Biochemist: The target is a DUF2190 domain-containing protein from Alphaproteobacteria, possibly a single domain of it: MSIRRPNPNTLITGPNDIVDLGGGVAGASITVGAENTNVRAIAIQLKDGQGNDLAVRASVEIAVFADANGDAFVATGGSTGIAVGTDGALLTIVAKKLFRAVSEADGDIDLTWTDTGTEAAYLGVILPSGKVIISAALTNT

The starting minibinder is: MDLKKEFGITEDKFDAMIILLLELDEEGYNFDSSAYDMFENMKLGLSEEQANRLIELMREAVEERRQ

Predicted complex (target, then binder):
Amino acid sequence: MSIRRPNPNTLITGPNDIVDLGGGVAGASITVGAENTNVRAIAIQLKDGQGNDLAVRASVEIAVFADANGDAFVATGGSTGIAVGTDGALLTIVAKKLFRAVSEADGDIDLTWTDTGTEAAYLGVILPSGKVIISAALTNT
Amino acid sequence: MDLKKEFGITEDKFDAMIILLLELDEEGYNFDSSAYDMFENMKLGLSEEQANRLIELMREAVEERRQ
């Protein structure tokens, strides 16, 4: 097996492993769940240019912002902060603040936000195009 | 080998981690430290022995995909 790049926005790592590194991801839907004992579920569904659920694995960046406009990163980033659940994989770029993520083949990424405090926080999904989609507040009580 | 029983991860999760490592290989990320970071982000709670075994499986999978 060899790694192929049919174009700069696609990575093929095997017969069944096609990863969209750009081109196809044009949006995301971010759902922030209710707080349950300092934890919120965050469901991310990546979208194509027509608003349909993405049907390939894709790579995006995840940021944790201090405001709804994405002007600054969080100061602390919660207690545990962001973790990844059932869907996707997550690598830390800047502790608590910036991550690289790979979705499932259906474009799903499941995260959690854990904060025993009340820090203002918003999740940003940064697409390869540079577009930033910002969630509802993650802030716990 | 049963990834779920030994490490608490699915095959899909294992593959997602492998793809992330392959993507970041071109950016000069250290393989072992990146793997440990991903384990921490999933809150797996692996022993040092389990983590080392999983890393070796991941290394084999990455090497297989590079050929």
């Amino acid at each position: 097996m060899s790694i192929r790049r049919p174009n700069p926005n696609t990575l093929i790592t095997g017969p069944n492993d096609i990863v969209d590194l750009g081109g196809g991801v044009a949006g995301a839907s971010i759902t922030v769940g209710a707080e349950n004992t300092n934890v919120r579920a965050i469901a991310i569904q990546l979208k194509d240019g027509q608003g349909n659920d993405l049907a390939v694995r894709a790579s995006v960046e995840i940021a944790v912002f201090a405001d709804a406009n994405g002007d600054a990163f969080v100061a602390t980033g919660g207690s545990t902060g962001i973790a990844v659940g059932t869907d996707g994989a997550l690598l830390t770029i800047v502790a608590k603040k910036l991550f690289r993520a790979v979705s499932e083949a259906d474009g799903d990424i499941d995260l959690t936000w854990t904060d025993t405090g009340t820090e203002a926080a918003y999740l940003g999904v940064i697409l390869p195009s540079g577009k930033v989609i910002i969630s509802a507040a993650l802030t716990n009580t | 080998m049963d990834l779920k029983k030994e490490f608490g991860i699915t095959e899909d999760k294992f593959d997602a981690m492998i793809i992330l490592l392959l993507e970041l290989d071109e950016e000069g990320y250290n393989f072992d430290s990146s793997a440990y970071d991903m384990f921490e982000n999933m809150k797996l709670g692996l022993s040092e022995e389990q983590a080392n075994r999983l890393i070796e499986l991941m290394r084999e999978a990455v090497e297989e995909r590079r050929q």

Structural biologist: Every structure and change in binding here is predicted, not measured.

Biochemist: Would glutamate in place of the binder's Lys13, with aspartate in place of Leu20, be a gain or a loss?

Structural biologist: A large predicted loss, with no reliable binding pose. Both sit on helix 2. Lys13 hydrogen-bonds to the target's backbone at Gly85, Thr86 and Gly88, while Leu20 rests against target Ala89, Leu90, Leu91, Arg100 and Val102. Burying a charge on that largely greasy patch is probably costly, though either change could be responsible.

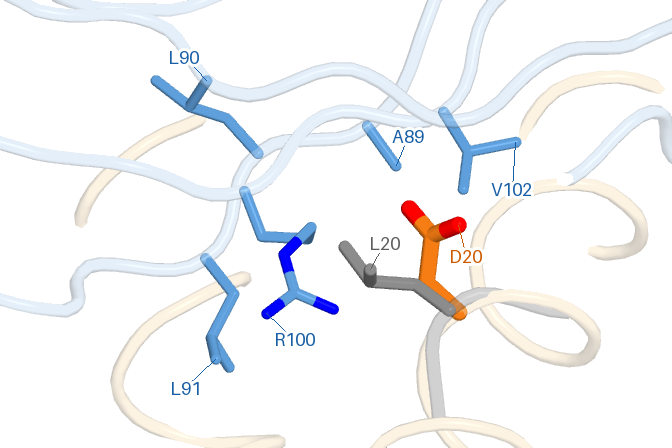
Aspartate in place of Leu20, overlaid on the earlier pose near Leu90, Leu91 and Val102, with the old side chain gray, the new orange and target residues blue. The close-ups each come from a single predicted structure, whose polar contacts are dashed; some don't hold up in repeat predictions, and the text doesn't count them.

Biochemist: Suppose alanine were introduced in place of Met42, on helix 3. What would happen?

Structural biologist: Binding would likely improve, making this the incumbent. Methionine leans on target Val84, which alanine only grazes, but helix 2 gains contacts with target Thr86, Val102 and Glu104. Shedding bulk may let the binder settle closer.

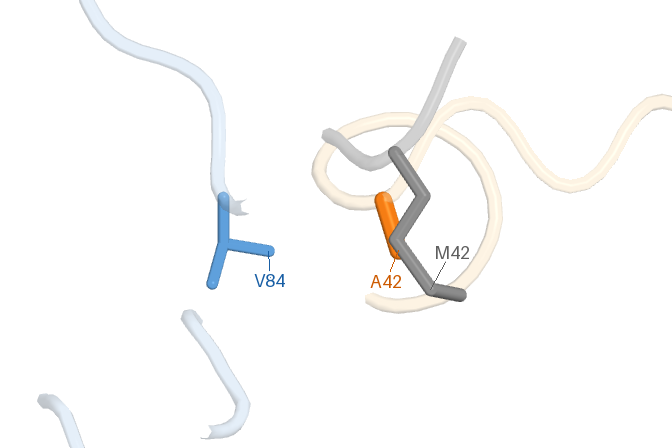
Alanine in place of Met42, beside target Val84.

Biochemist: Tell me whether threonine in place of Lys13 gains or loses affinity.

Structural biologist: It loses predicted affinity. The hydrogen bonds to the target's Gly85–Gly88 loop disappear, presumably because threonine is too short to reach the backbone.

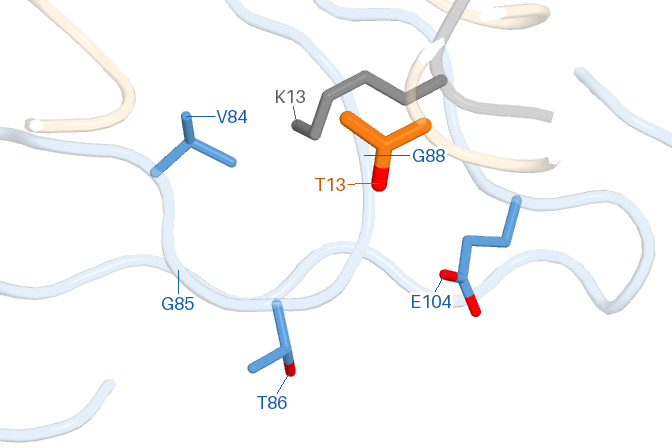
Threonine in place of Lys13, near target Gly85, Thr86 and Gly88.

Biochemist: Does serine in place of Ala16, with tyrosine in place of Leu22, impair binding?

Structural biologist: No, it improves predicted binding, and both carry forward. On helix 2, Ala16 lies against target Val102, whereas serine hydrogen-bonds to Arg57, Glu104 and the Ser103 backbone. Position 22 merely trades a brush with target Leu11 for one with Arg4. A small hydroxyl seems to suit the polar niche, but its effect isn't isolated.

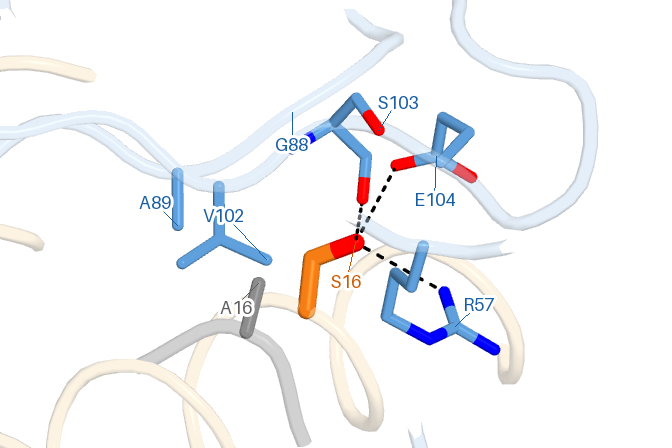
Serine in place of Ala16, among target Arg57, Ser103 and Glu104.

Biochemist: With arginine in place of Tyr22 and methionine in place of Glu23, is the binder stronger or weaker than the incumbent?

Structural biologist: Weaker, as modelled. Arg22 gains a salt bridge to target Asp17. Met23 lies against target Leu21 and Ser59, giving up glutamate's hydrogen bond to Ser59 and salt bridge to Arg100. The pairing leaves the cause open.

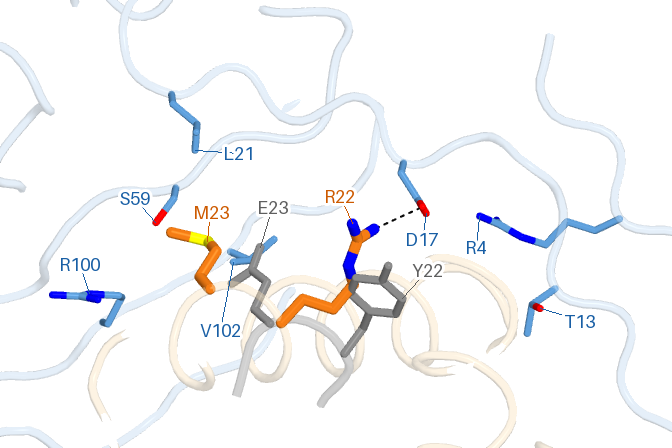
Methionine in place of Glu23 and arginine in place of Tyr22, near target Asp17, Ser59 and Arg100.

Biochemist: Would asparagine in place of Tyr22, with leucine in place of Glu23, be a gain or a loss?

Structural biologist: A predicted loss. Asn22 only skims the target, and Leu23 exchanges glutamate's polar bonds for contact with target Leu11 and Leu21. The binder's Tyr29 also leaves target Ile93.

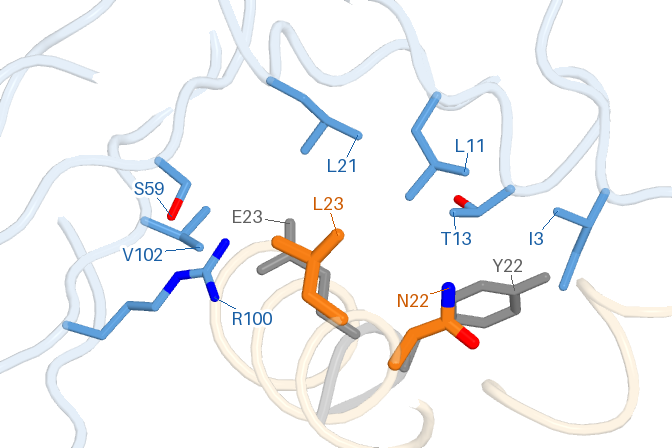
Leucine in place of Glu23 and asparagine in place of Tyr22, near target Leu11, Leu21 and Arg100.

Biochemist: Suppose we have alanine in place of Leu24 and phenylalanine in place of Lys43.

Structural biologist: Binding would probably weaken sharply, and no convincing pose emerges. Leu24, on helix 2, covers target Leu91, and Lys43, in a loop, touches target Ala83. Lost hydrophobic cover or an awkward ring could each explain it.

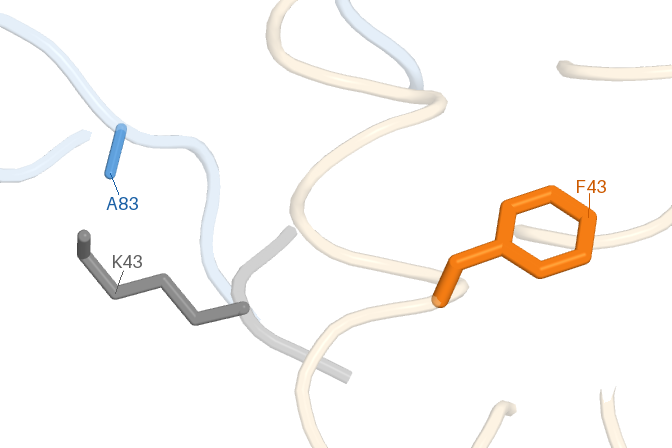
Phenylalanine in place of Lys43, overlaid on the earlier pose beside target Ala83.

Biochemist: Tell me how affinity fares with tyrosine in place of Asp15 and glycine in place of Asn41.

Structural biologist: Predicted affinity falls steeply. Tyr15 touches target Asn16 and Asp17 but forfeits aspartate's salt bridge to Arg57. On helix 3, Asn41 hydrogen-bonds to target Thr92 and the backbones of Val84 and Leu90; glycine keeps none of this and may loosen the helix. Two polar anchors go together.

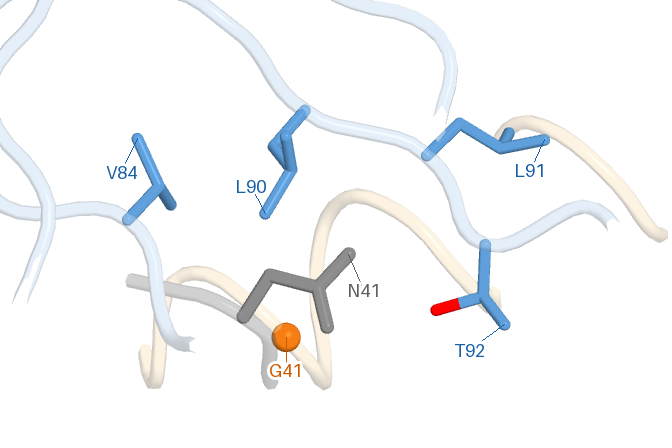
Glycine in place of Asn41, near target Val84, Leu90 and Thr92.

Biochemist: Does serine in place of Leu20, with leucine in place of Asn41, impair binding?

Structural biologist: Yes, severely in the prediction, which finds no dependable pose. Serine probably cannot fill Leu20's hydrophobic seat, and leucine's side chain cannot make Asn41's hydrogen bonds.

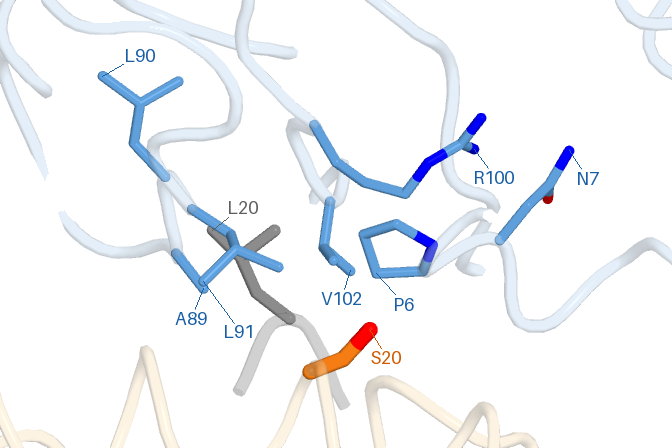
Serine in place of Leu20, with target Ala89, Leu90, Arg100 and Val102.

Biochemist: Is the candidate with arginine in place of Lys13 and glutamate in place of Tyr22 stronger or weaker?

Structural biologist: Weaker, by prediction. Arginine preserves the hydrogen bonds to target Gly85 and Gly88, while Glu22 makes no lasting contact. The binder's Ser16 loses touch with target Gly88 and Glu104, but the contacts don't clearly explain the decline.

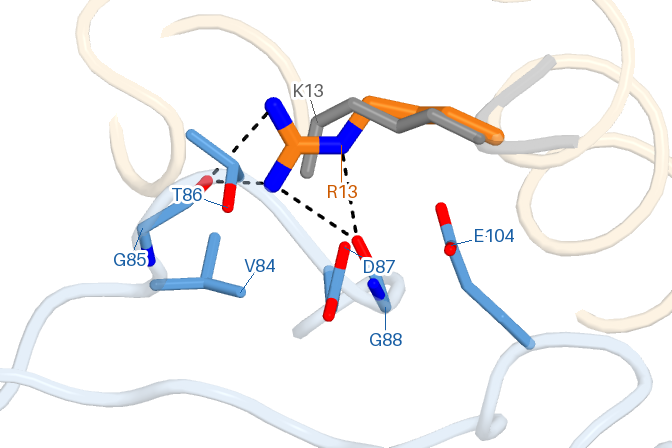
Arginine in place of Lys13, beside target Gly85, Thr86 and Gly88.

Biochemist: Would lysine in place of Ser34, on helix 3, be a gain or a loss?

Structural biologist: A computed loss. Lysine presses on target Leu91, which serine barely reaches, but the binder's Glu27 loses its salt bridge to target Arg100. The added bulk or charge may disturb neighboring contacts.

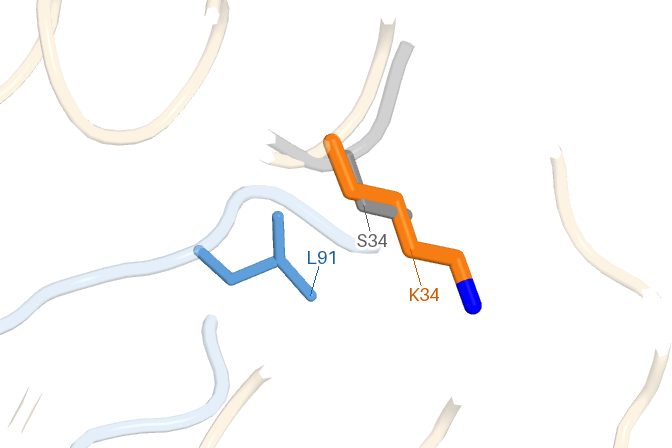
Lysine in place of Ser34, beside target Leu91.

Biochemist: Suppose tyrosine goes in place of Asp37 and phenylalanine in place of Arg65.

Structural biologist: Binding would probably weaken greatly. Asp37, on helix 3, touches target Leu91 and hydrogen-bonds to Thr92's side chain and backbone; tyrosine holds no stable contact. On helix 4, Phe65 swaps a salt bridge with target Asp17 for contact with Ile12. The rings apparently cannot compensate for those polar links.

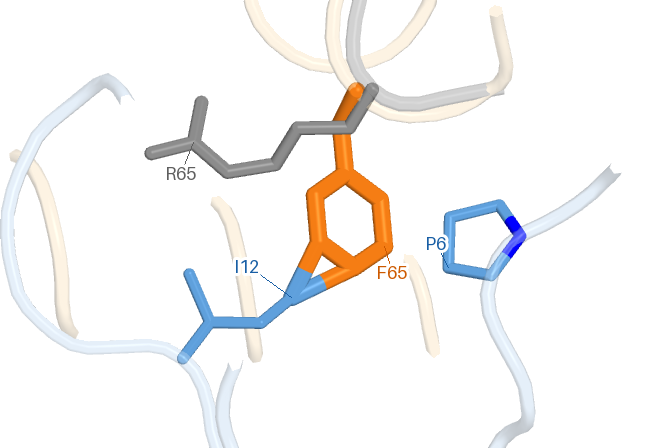
Phenylalanine in place of Arg65, near target Pro6 and Ile12, with the old binder overlaid on the new pose.

Biochemist: Tell me whether methionine in place of Glu23, alone, gains or loses affinity.

Structural biologist: Neither; predicted affinity is about the same, so the incumbent stays. The bonds to target Ser59 and Arg100 go, while the binder's Tyr22 settles against target Ile3 and Leu11. Those bonds therefore look dispensable, and the earlier loss with Met23 probably involves replacing Tyr22.

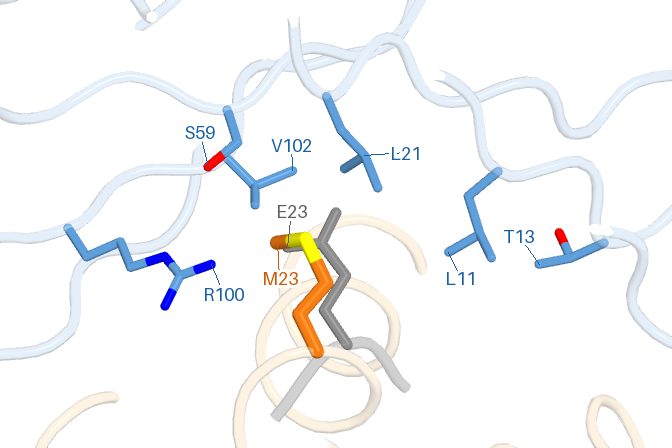
Methionine in place of Glu23, near target Leu21, Ser59 and Arg100.

Biochemist: Does aspartate in place of Ala42 impair binding?

Structural biologist: No, predicted binding is essentially intact, and alanine stays. Aspartate makes fuller contact with target Val84, while the binder's Asp15 loses its salt bridge to target Arg57. Position 42 seems to accept short side chains, charged or not.

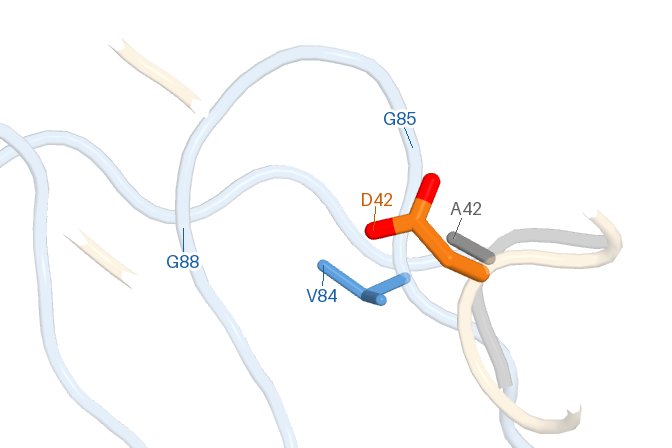
Aspartate in place of Ala42, near target Val84, Gly85 and Gly88.

Biochemist: Which describes lysine in place of Ser16 with histidine in place of Tyr22: stronger or weaker?

Structural biologist: Much weaker, as modelled. Lys16 pairs with target Glu104 but brings positive charge close to Arg57. The pose shifts, the binder's Asp12 and Asp15 lose bonds to Arg57, and His22 finds no consistent partner. Crowding and repulsion at position 16 are plausible causes.

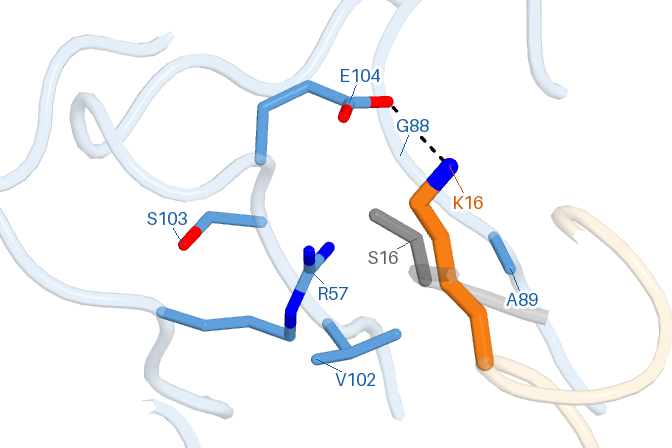
Lysine in place of Ser16, near target Arg57, Val102 and Glu104.

Biochemist: Would alanine in place of Glu23, with glutamine in place of Arg65, be a gain or a loss?

Structural biologist: An expected loss. Ala23 no longer engages the target, and Gln65 touches target Thr13 instead of pairing with Asp17. Two salt bridges vanish, though their shares can't be separated.

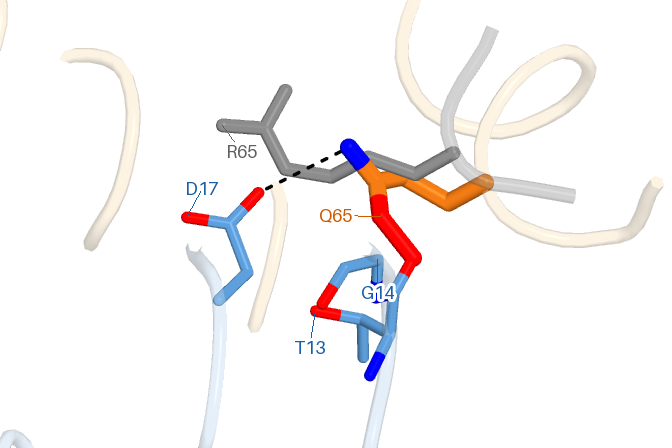
Glutamine in place of Arg65, near target Thr13, Gly14 and Asp17.

Biochemist: Suppose methionine is introduced in place of Ile19, and asparagine in place of Asp37.

Structural biologist: Binding would likely improve, and both are kept. On helix 2, Ile19 touches target Thr13 and Val102; methionine retains Val102 and reaches Arg57 and Ala58. Asn37 preserves the hydrogen bonds to target Thr92 without a charge. Methionine's flexible reach or easier burial of the amide could account for the gain.

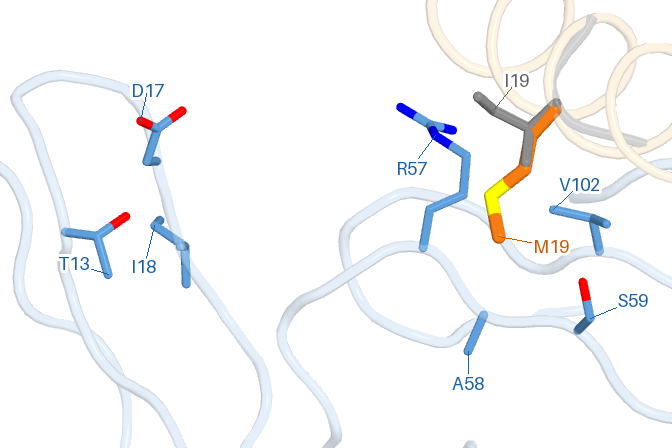
Methionine in place of Ile19, near target Arg57, Ala58 and Val102.

Biochemist: Which design is best overall?

Structural biologist: That last candidate, carrying Ser16, Met19, Tyr22, Asn37 and Ala42. It is predicted to bind far better than the start, with a confidently modelled interface: MDLKKEFGITEDKFDSMIMLLYELDEEGYNFDSSAYNMFENAKLGLSEEQANRLIELMREAVEERRQ

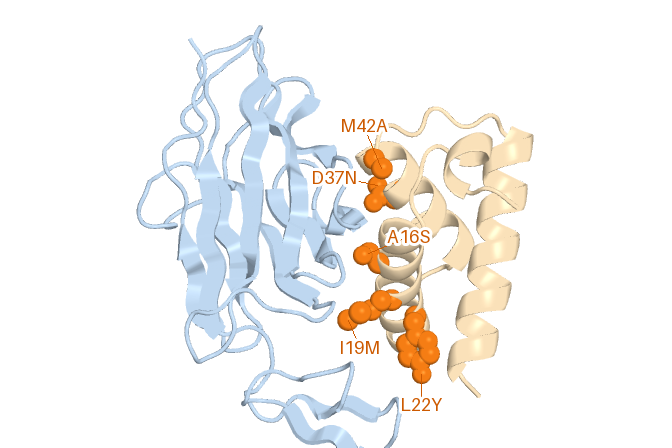
The final complex, target pale blue and binder pale orange, with side chains that differ from the start as orange spheres.

Biochemist: What does this target want from a binder?

Structural biologist: The predictions favor hydrophobic side chains from Met19, Leu20, Leu24 and Met38 over the target's patch around Leu90, Leu91 and Val102. Around it, they favor a long hydrogen-bond donor at binder position 13 for the glycine-rich loop, a small polar residue at 16 near target Arg57, and compact polar groups at 37 and 41 for target Thr92 and the nearby backbone. Short side chains suit 42, while 23 accepts glutamate or methionine. Every candidate replacing Tyr22 fares worse, though always alongside another change.

The predictions argue against threonine at 13 and lysine at 34. Less certainly, since these changes come in pairs, they disfavor polar residues at 20, lysine at 16, a ring at 37 and giving up Asn41.